# What does this helical face want from a nanobody?

Target, an Na+-translocating membrane potential-generating system MpsC domain-containing protein from Capsulimonas corticalis (possibly one domain of it): MSNAMTRRKQWLELESAFRLTEFVKREFGLTPGEAHAELCGDDLKVHLTRALTPIGLIISQDAQGAEALRCVYSVLYKANRSAMESIVGRIAGAPARCRQMDIDLESANVTLCFQVDAVSSVHRE

Starting binder, a nanobody: QVQLQESGGGLVQPGGSLRLSCAASGTSLNARTLGWYRQAPGKERELVASISSDGEALYAESVEGRFTISRDNVKNTLYLQMNSLKPEDTAMYYCRDPRGTSWGQGTQVTVSS

This is the structural model for those sequences.
């Protein structure tokens, strides 16, 4: 029982980090250098580091440029929120809601936060 | 920098076996979670198997029971033993640290009668 739950948790973490990395590269133009995810209870956090392009880093050094980037990513988030929820939900076998996408221009880190409904109804072991 | 190179692919008949190797240079594979991924023509890349630093293995449902991931820290090499191969296992296979985001050239596995 606990081993099967641990394997499902690890699989969800690995697959979500992988699939969301490929998604944000395609749909946001981000370039994560590293990615990982952590599931704590029902909360899945996906961490993407070194995620900004060299051009994005240059633009973000200017206050007006940083504000413009935040606006662009806000629009892209709204357009893609549902797709990201579907990706995580398919991996988890349960509904997922994306609560937040935090893009920290100073650190070049991106954090995606999902709430994933418990999968207890399909638990076999 | 870590460089991973895949080898061991080839053409095999259904039911056959292959062992893929992933040699690392530039750093030790020790203490790393590692994985094998594959991409069939026209499909997205998918995780096939991973092995944690503690040696715990995870497998995609489609390969569980047929594939075995292992690590040899002395040879600094990751392996994927593939038994009972099926045509749907035909793909380019890649090894990688799941936390990383770049890919090597891979090694082709073709299962065909």
């Amino acid at each position: 029982m606990s081993n099967a739950m641990t394997r499902r948790k690890q699989w969800l973490e690995l697959e979500s980090a992988f699939r969301l990395t490929e998604f944000v590269k395609r749909e946001f133009g981000l370039t994560p250098g590293e990615a990982h995810a952590e599931l704590c209870g029902d909360d899945l956090k996906v961490h993407l580091t070194r995620a900004l392009t060299p051009i994005g880093l240059i633009i973000s050094q200017d206050a007006q440029g940083a504000e413009a980037l935040r606006c662009v990513y806000s629009v892209l988030y709204k357009a893609n929120r549902s797709a990201m929820e579907s990706i995580v939900g398919r991996i988890a076998g349960a509904p997922a809601r994306c609560r937040q996408m935090d893009i920290d221009l100073e650190s070049a880190n991106v954090t995606l936060c999902f709430q994933v409904d418990a999968v207890s109804s399909v638990h076999r072991e | 920098q870590v460089q991973l190179q895949e080898s061991g692919g080839g053409l095999v008949q259904p039911g056959g076996s292959l062992r893929l190797s992933c040699a690392a240079s530039g750093t030790s594979l020790n203490a790393r979670t590692l994985g094998w991924y594959r991409q069939a023509p026209g499909k997205e890349r998918e995780l096939v198997a991973s092995i944690s630093s503690d040696g715990e293995a995870l497998y995609a449902e489609s390969v569980e029971g047929r594939f075995t991931i292992s690590r040899d820290n002395v040879k600094n090499t990751l392996y994927l033993q593939m038994n009972s191969l099926k045509p749907e296992d035909t793909a380019m296979y890649y090894c990688r640290d799941p936390r990383g985001t770049s890919w090597g050239q891979g090694t082709q596995v073709t299962v065909s009668s």

Every structure here, and every effect on binding, comes from a model's prediction of the complex and its judgment of the interface; nothing is measured. Residues are numbered straight along each chain, not by an antibody scheme.

Where does the nanobody sit? Mostly against target helices, on a face lined by Arg7, Gln10, Trp11, Leu14, Phe18, Arg19 and Thr21. Beside them lie Pro32, in a loop, and Ala35 and His36, in a strand.

What does the starting binder bring? Much of it is framework. Tyr37, Arg45 and Trp103 lie against target Phe18, Glu44 forms a salt bridge with target Arg19, Leu47 covers Trp11 and Leu14, and Ala60 rests on Trp11. From CDR2, Leu58 reaches Arg7, Gln10 and Trp11. From CDR3, Pro98 meets Leu14, Arg99 pairs backbone to backbone with Ala35 and lies along His36, and Thr101 sits against Thr21 and Pro32. This is the first parent, and each mutant is compared with the parent of its moment.

## 1. S50G with T101V

What happens when two small polar side chains lose their hydroxyls? In the parent, Ser50 in CDR2 only grazes target Leu14. Thr101 in CDR3 does more: it touches Thr21 and Pro32, and its side chain hydrogen-bonds to the backbone of Pro32.

The predicted effect is negative, and the parent stays. The model no longer places either residue reliably, so there are no new contacts to read. Valine cannot make threonine's side-chain hydrogen bond, which may be part of the loss, but the two mutations came together and the blame cannot be divided.

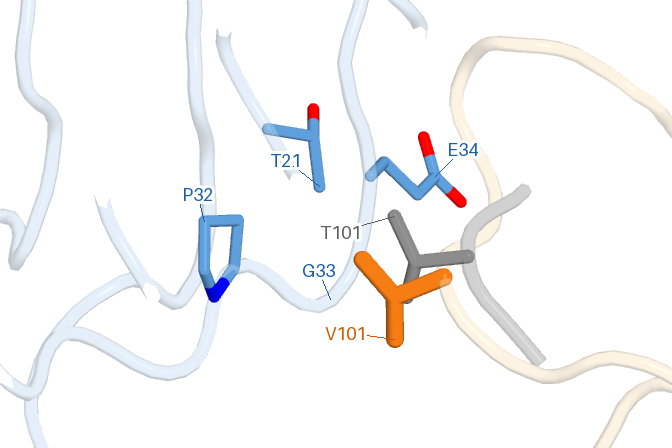
Close-up of T101V, with the old side chain in gray, the new one in orange and target residues Thr21, Pro32, Gly33 and Glu34 in blue. Here and below, any dashes link polar atoms that lie close in one sampled model; the text counts only contacts that most of the models share.

## 2. S28I with G100K

Can a long, charged side chain find a use at the tip of CDR3? Gly100 has no side chain and just brushes target Gly33. The other mutation, S28I, is in CDR1, where Ser28 has no lasting contact with the target.

This mutant is predicted to bind far more tightly, and it becomes the new parent. Lys100 now lies against target Glu34 and forms a salt bridge with it, while Ile28 still touches nothing. Leu47 also gains contact with Glu15, and Thr101 with Gly33. Opposite charges attract, so Lys100 is the likelier source of the gain, though no mutant tests it without S28I.

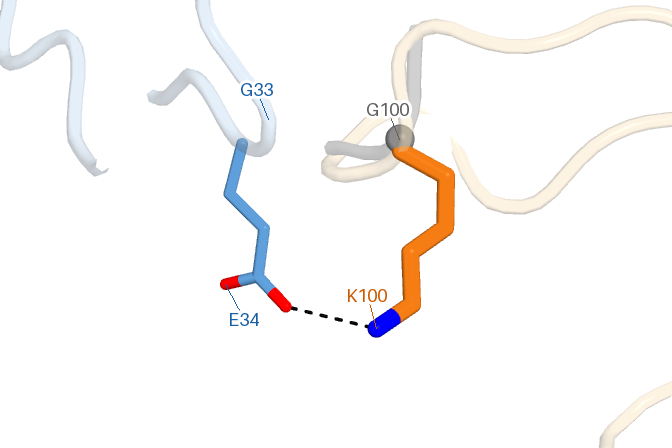
Close-up of G100K, with target residues Gly33 and Glu34.

## 3. E56P

Does the acidic residue at position 56 matter? Glu56, in CDR2, sits near target Arg7 and Gln10 but makes only faint contact with them.

The mutant ranks level with the parent, which is kept. Pro56 rests against Arg7 more firmly than glutamate did. Glu56 had formed no salt bridge with that arginine, so perhaps there was little to lose.

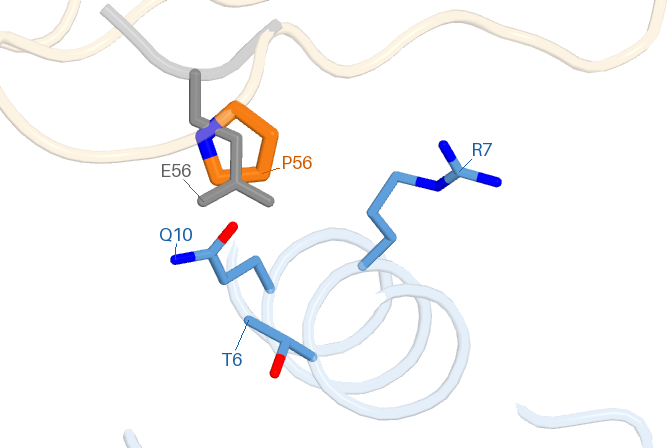
Close-up of E56P, with target residues Thr6, Arg7 and Gln10.

## 4. E56I with P98L

What if both positions carry a branched, greasy side chain? Glu56 makes the same faint contacts with Arg7 and Gln10, while Pro98, in CDR3, lies against target Leu14.

The predicted effect is close to nil, and the parent remains. Ile56 just touches Gln10, and Leu98 covers Leu14 as proline did. One nonpolar side chain has replaced another at position 98, which may be why so little changes. Lys100 now comes near target Arg50, a like charge, but no clear penalty follows.

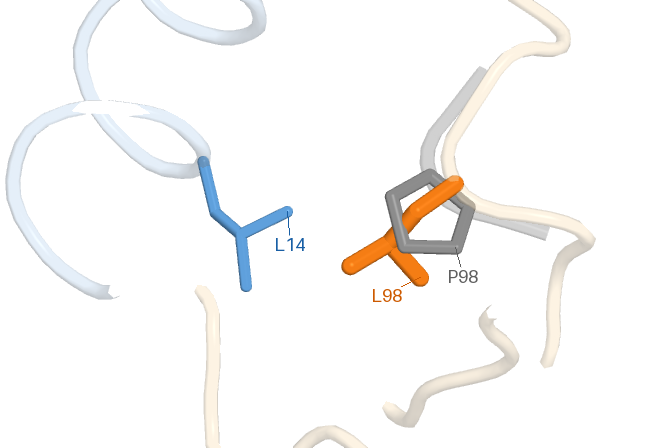
Close-up of P98L, with target residue Leu14.

## 5. L29I

Can a residue away from the interface shift the prediction? Leu29 is in CDR1 and has no lasting contact with the target.

The mutant is expected to bind about as strongly as the parent, so nothing is carried forward. Ile29 makes no lasting contact either. The two side chains are similar in size and equally nonpolar, so a flat result is unsurprising.

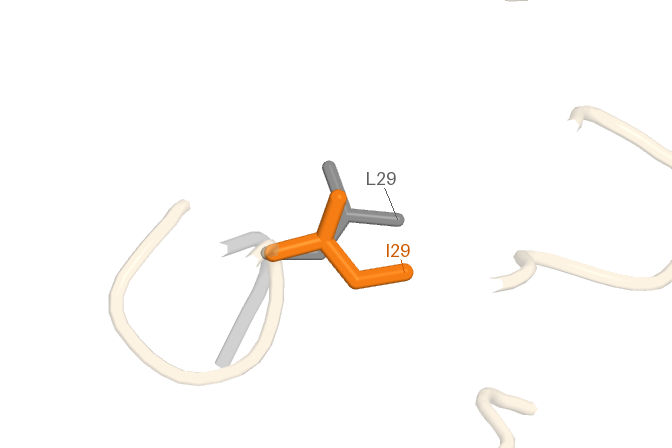
Close-up of L29I, with no target residue near enough to be drawn.

## 6. S50R with T101I

How do these two positions take larger side chains? Ser50 still only skims Leu14. Thr101 is busier in this parent: it touches Thr21, Pro32, Gly33 and Glu34, and its side chain hydrogen-bonds to the backbone of Pro32 and Gly33.

The mutant is predicted to bind far more weakly, and the parent holds. Neither new residue is placed with any confidence. Isoleucine, like valine, cannot replace threonine's side-chain hydrogen bonds, which could contribute, but S50R is present too and the pair cannot be separated.

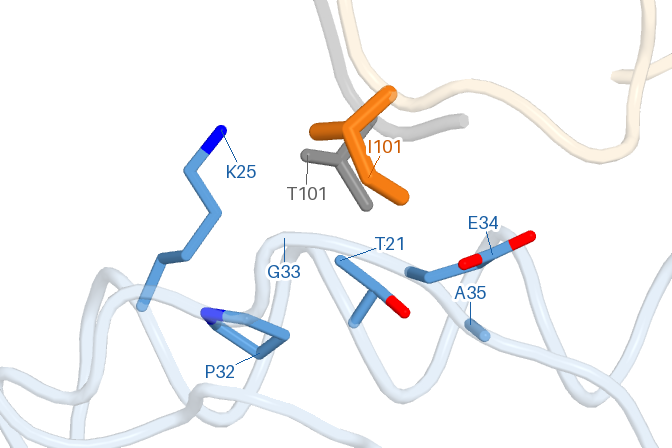
Close-up of T101I, with target residues Thr21, Lys25, Pro32, Gly33, Glu34 and Ala35.

## 7. R99T with T101R

Does it matter where along CDR3 the arginine sits? This mutant in effect swaps two residues. Arg99 shares a backbone-to-backbone hydrogen bond with target Ala35 and lies along His36; Thr101 has the contacts just described.

It ranks far lower than the parent, which stays in place. The model finds no trustworthy position for either new residue. The same two side chains are present in the other order, so composition alone is evidently not enough. A long, charged arginine may suit the space around Thr101 poorly, but R99T could equally be at fault.

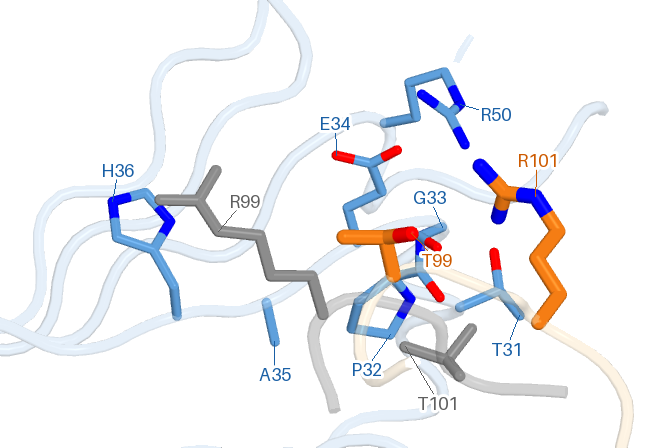
Close-up of T101R and R99T, laid onto the earlier design's pose, with target residues Thr31, Pro32, Gly33, Glu34, Ala35, His36 and Arg50.

## 8. R99M

If Arg99 hydrogen-bonds through its backbone, is its side chain needed? Methionine is a fair test, being long and flexible but uncharged. The old residue pairs with Ala35 and lies along His36.

The mutant is expected to be a weaker binder, and the parent is retained. Yet Met99 keeps both the backbone hydrogen bond and the contact with His36. Lys100 again comes close to Arg50. The contacts alone do not explain the drop; the lost positive charge is one possible cause.

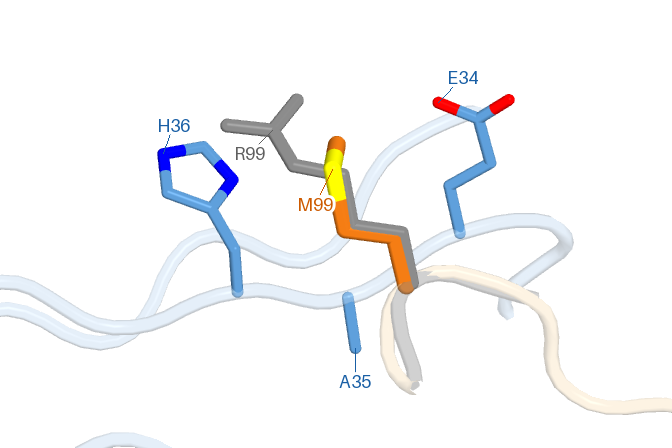
Close-up of R99M, with target residues Glu34, Ala35 and His36.

## 9. S50L

Would a greasy side chain at position 50 make more of nearby Leu14? Ser50 does no more than graze it, and this time the position changes alone.

The predicted effect is strongly negative, and the parent is unchanged. Instead of a fuller contact with Leu14, the model gives no dependable placement at all. Leucine is much bulkier than serine, so there may simply be too little room.

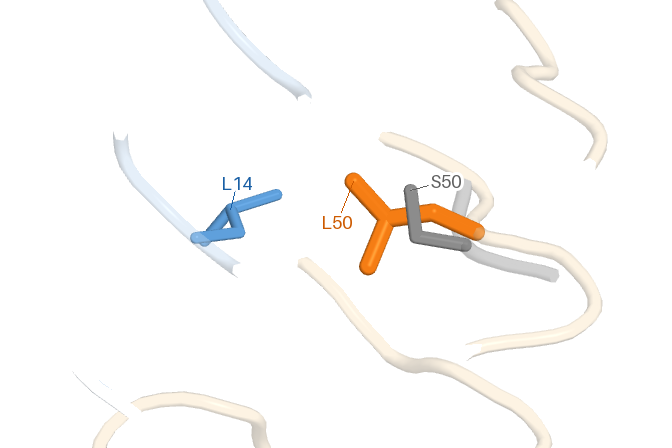
Close-up of S50L, with target residue Leu14.

## 10. L58D with R99Q

What does a charge do in the middle of CDR2's main contact? Leu58 covers target Arg7, Gln10 and Trp11. Arg99, changed alongside it, has its backbone pairing with Ala35 and its contact with His36.

This mutant ranks far below the parent, which is kept. Neither Asp58 nor Gln99 is placed reliably. Aspartate is small and charged, a poor substitute for leucine beside a tryptophan, but R99Q may share the responsibility.

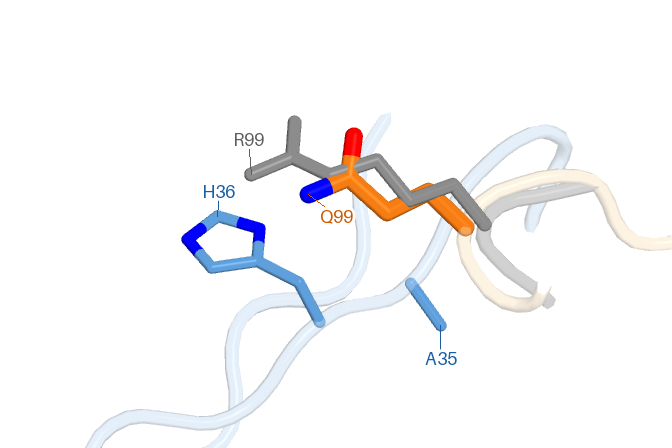
Close-up of R99Q, with target residues Ala35 and His36.

## 11. A31G with L34W

Can CDR1 matter without touching the target? Ala31 and Leu34 both lack lasting contacts with it. One mutation removes a small side chain, and the other installs a large aromatic one.

The mutant ranks higher and becomes the new parent. Gly31 and Trp34 still make no lasting contact with the target. The contacts therefore do not explain the gain, nor do they show which mutation brings it.

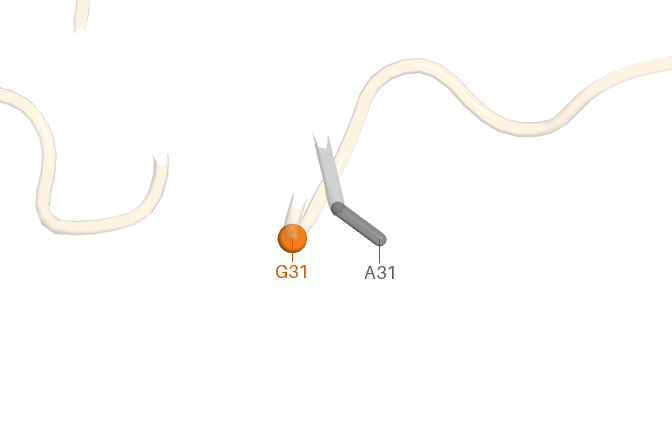
Close-up of A31G, with no target residue near enough to be drawn.

## 12. P98V

Which nonpolar side chain best suits Leu14? Pro98 lies against it in the parent, and here valine takes over, with no other change.

The mutant is predicted to bind more tightly, so V98 is carried forward in a new parent. Val98 touches the same Leu14. Valine's nonpolar side chain fits a nonpolar neighbor, but so did proline's, and the contacts do not show why valine does better.

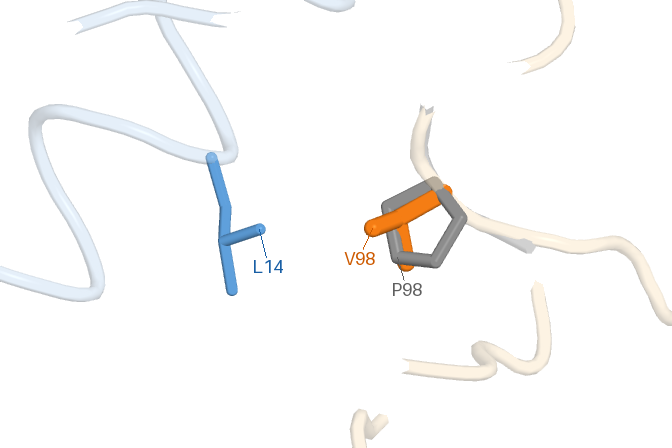
Close-up of P98V, with target residue Leu14.

## 13. L58E with Y59R

Target Arg7 is within reach of position 58, so what might an acid do there? Leu58 covers Arg7, Gln10 and Trp11, while its CDR2 neighbor Tyr59 makes slight contact with Trp11.

The predicted effect is negative, and the parent stands. Glu58 does form a salt bridge with Arg7 and still touches Trp11, but it loses Gln10. Arg59 meets Trp11 as lightly as tyrosine did. The new salt bridge apparently does not repay the loss of a nonpolar side chain beside Trp11, though Y59R may also contribute.

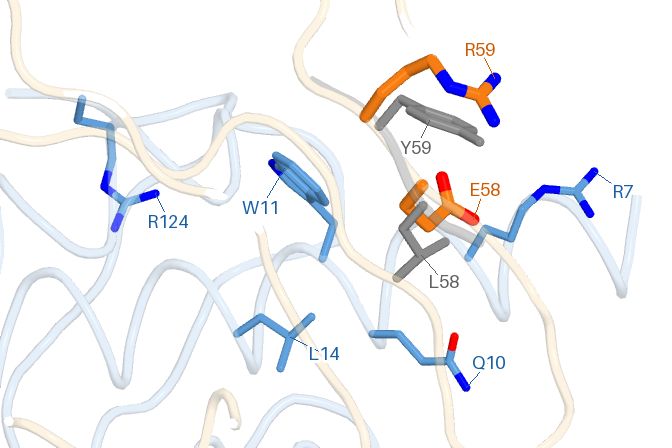
Close-up of L58E and Y59R, with target residues Arg7, Gln10, Trp11, Leu14 and Arg124.

## 14. T33D with D54R

Do charges matter where the binder does not meet the target? Thr33 in CDR1 and Asp54 in CDR2 both lack lasting contacts. One mutation adds a negative charge; the other reverses one to positive.

The mutant is predicted to bind about as tightly as the parent, which is kept. Asp33 and Arg54 remain out of contact, which is probably why the charges count for little.

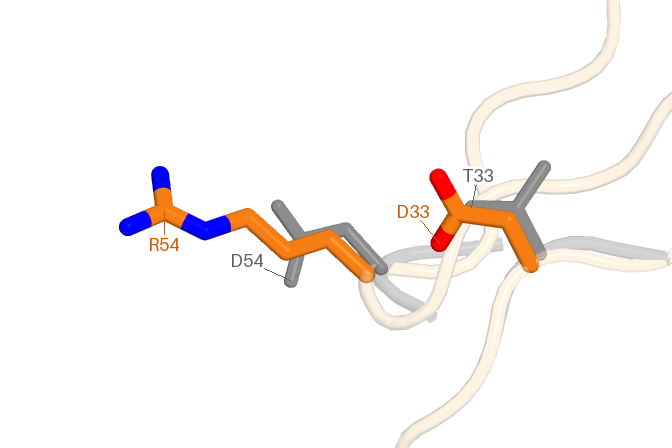
Close-up of T33D and D54R, with no target residue near enough to be drawn.

## 15. S52N

Could a slightly longer polar side chain in CDR2 reach the target? Ser52 makes no lasting contact.

The predicted change is negligible, and the parent is retained. Asn52 does reach Gln10, but only lightly. So faint a touch probably adds little.

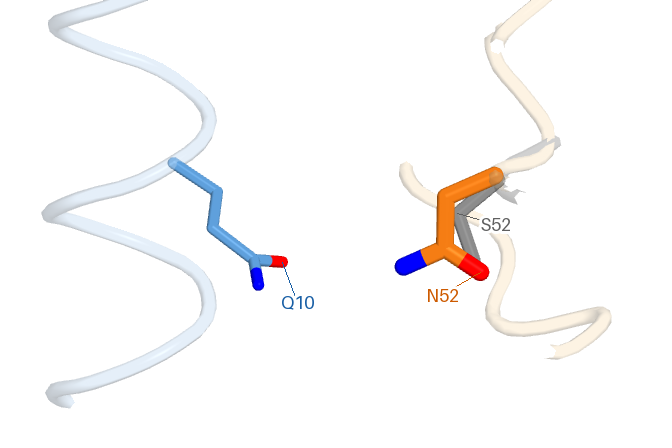
Close-up of S52N, with target residue Gln10.

## 16. N30S with S53T

What about two mild polar exchanges, one in CDR1 and one in CDR2? Neither Asn30 nor Ser53 has a lasting contact with the target.

The mutant ranks alongside the parent, and the parent remains. Ser30 and Thr53 are also out of contact, and polarity is largely preserved, so there is little to drive a change.

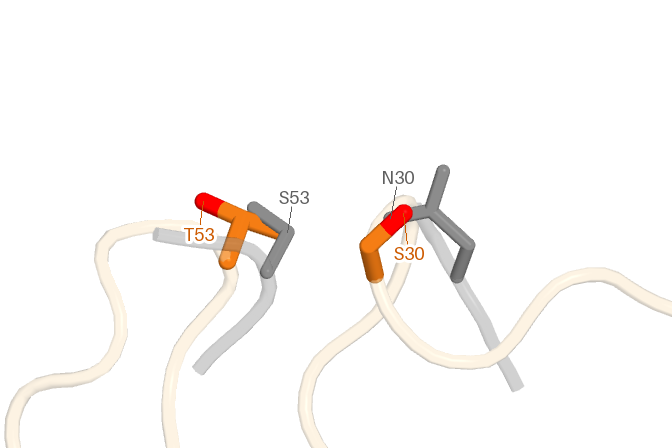
Close-up of N30S and S53T, with no target residue near enough to be drawn.

## 17. L58N with R99W

Can hydrogen bonding replace grease at position 58, and an aromatic ring replace arginine at 99? Leu58 covers Arg7, Gln10 and Trp11. Arg99 pairs with Ala35 through its backbone and lies along His36.

The mutant is expected to be a weaker binder, and the parent is not replaced. Asn58 gains a hydrogen bond with Gln10 and still touches Arg7 and Trp11. Trp99 keeps both of arginine's contacts, and binder Glu64 even gains a salt bridge with Arg7. Asparagine offers Trp11 less nonpolar surface than leucine, a plausible cost, but R99W changes at the same time.

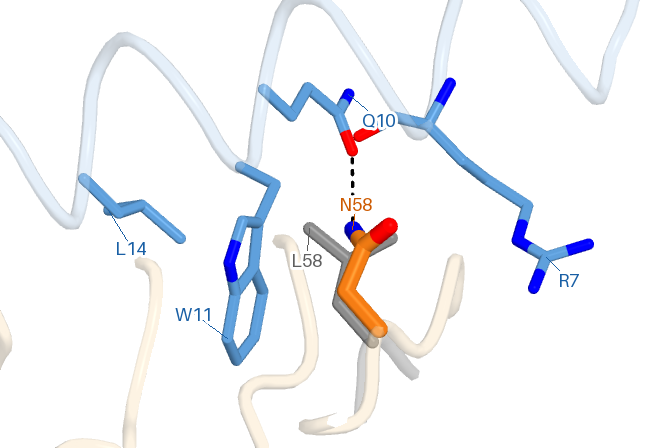
Close-up of L58N, with target residues Arg7, Gln10, Trp11 and Leu14.

## 18. L29I with S52N

Do two mutations already seen separately add up to something together? Neither Leu29 nor Ser52 has a lasting contact in the parent.

The predicted effect is again about zero, and the parent carries on. Ile29 touches nothing, and this time Asn52 has no lasting contact with Gln10 either. With no interaction gained or lost, a level result makes sense.

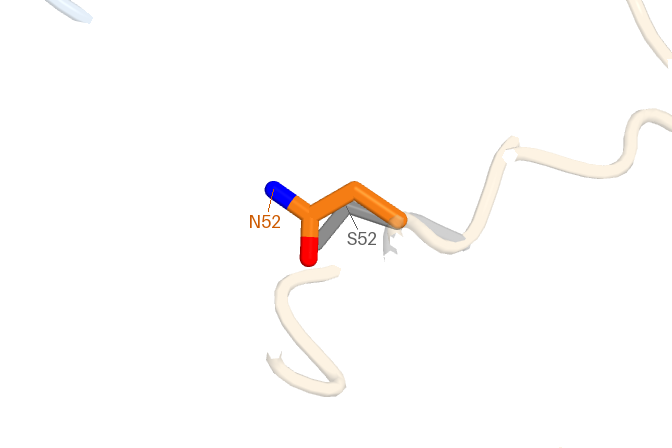
Close-up of S52N, with no target residue near enough to be drawn.

## 19. L29I with T33D

And if the CDR1 mutations are paired with each other? Leu29 and Thr33 both sit clear of the target.

The mutant is predicted to match the parent, which is kept once more. Ile29 and Asp33 stay out of contact, so the added charge again has no evident partner on the target.

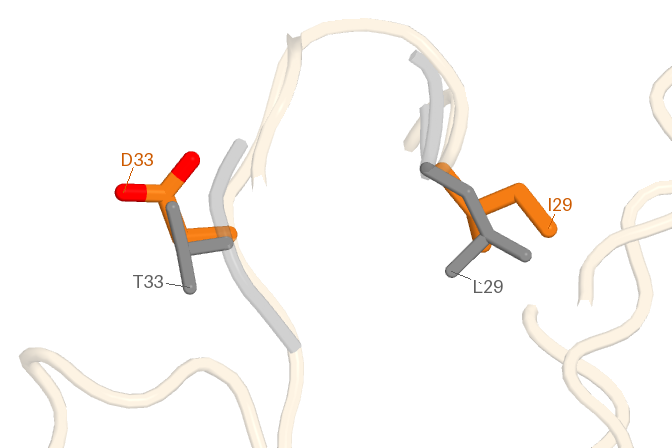
Close-up of T33D and L29I, with no target residue near enough to be drawn.

## What does the target want?

The best design is the parent that P98V produced. It carries S28I, A31G, L34W, P98V and G100K, and is predicted to bind far more tightly than the starting nanobody.

Final binder: QVQLQESGGGLVQPGGSLRLSCAASGTILNGRTWGWYRQAPGKERELVASISSDGEALYAESVEGRFTISRDNVKNTLYLQMNSLKPEDTAMYYCRDVRKTSWGQGTQVTVSS

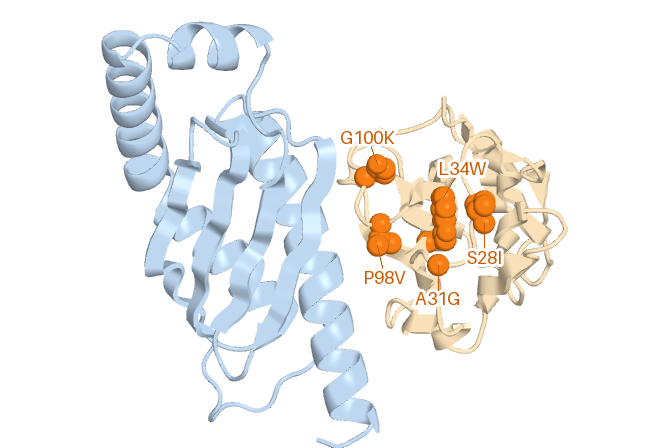
The whole final complex, with the target in pale blue, the binder in pale orange and the side chains that differ from the start as orange spheres.

Which positions carry the interface? In the model, the framework supplies a broad base: Tyr37, Arg45 and Trp103 against target Phe18, Glu44 paired with Arg19, and Leu47 and Ala60 over the helix around Trp11. None of these was mutated, so their importance is inferred from contacts alone.

In CDR2, the predictions favor a nonpolar side chain at 58, facing Trp11. Aspartate, glutamate and asparagine all accompany losses, even when new polar bonds form, though always with a second mutation. Position 50 seems to want something small: leucine alone is strongly unfavorable, and arginine fares badly in company. Glycine also appears in a weaker mutant, so smallness may not be sufficient.

In CDR3, the predictions favor valine at 98, against Leu14. They favor arginine at 99, where methionine alone is weaker even with its contacts intact. Lysine at 100 looks valuable for its salt bridge with Glu34, although it arrived with S28I and lies near the like-charged Arg50. Threonine at 101 is best left alone: valine, isoleucine and arginine all appear in weaker mutants, never by themselves.

Where is there freedom? Positions 29, 30, 33, 52, 53, 54 and 56 accept the changes tried with little predicted effect. CDR1 still deserves attention, since A31G with L34W helps without touching the target.

What should be avoided, then? Bulk at 50, polar or charged groups at 58, and the loss of threonine's side-chain hydrogen bonds at 101. A new bond in the model is no guarantee of a better predicted binder; what it replaces matters too.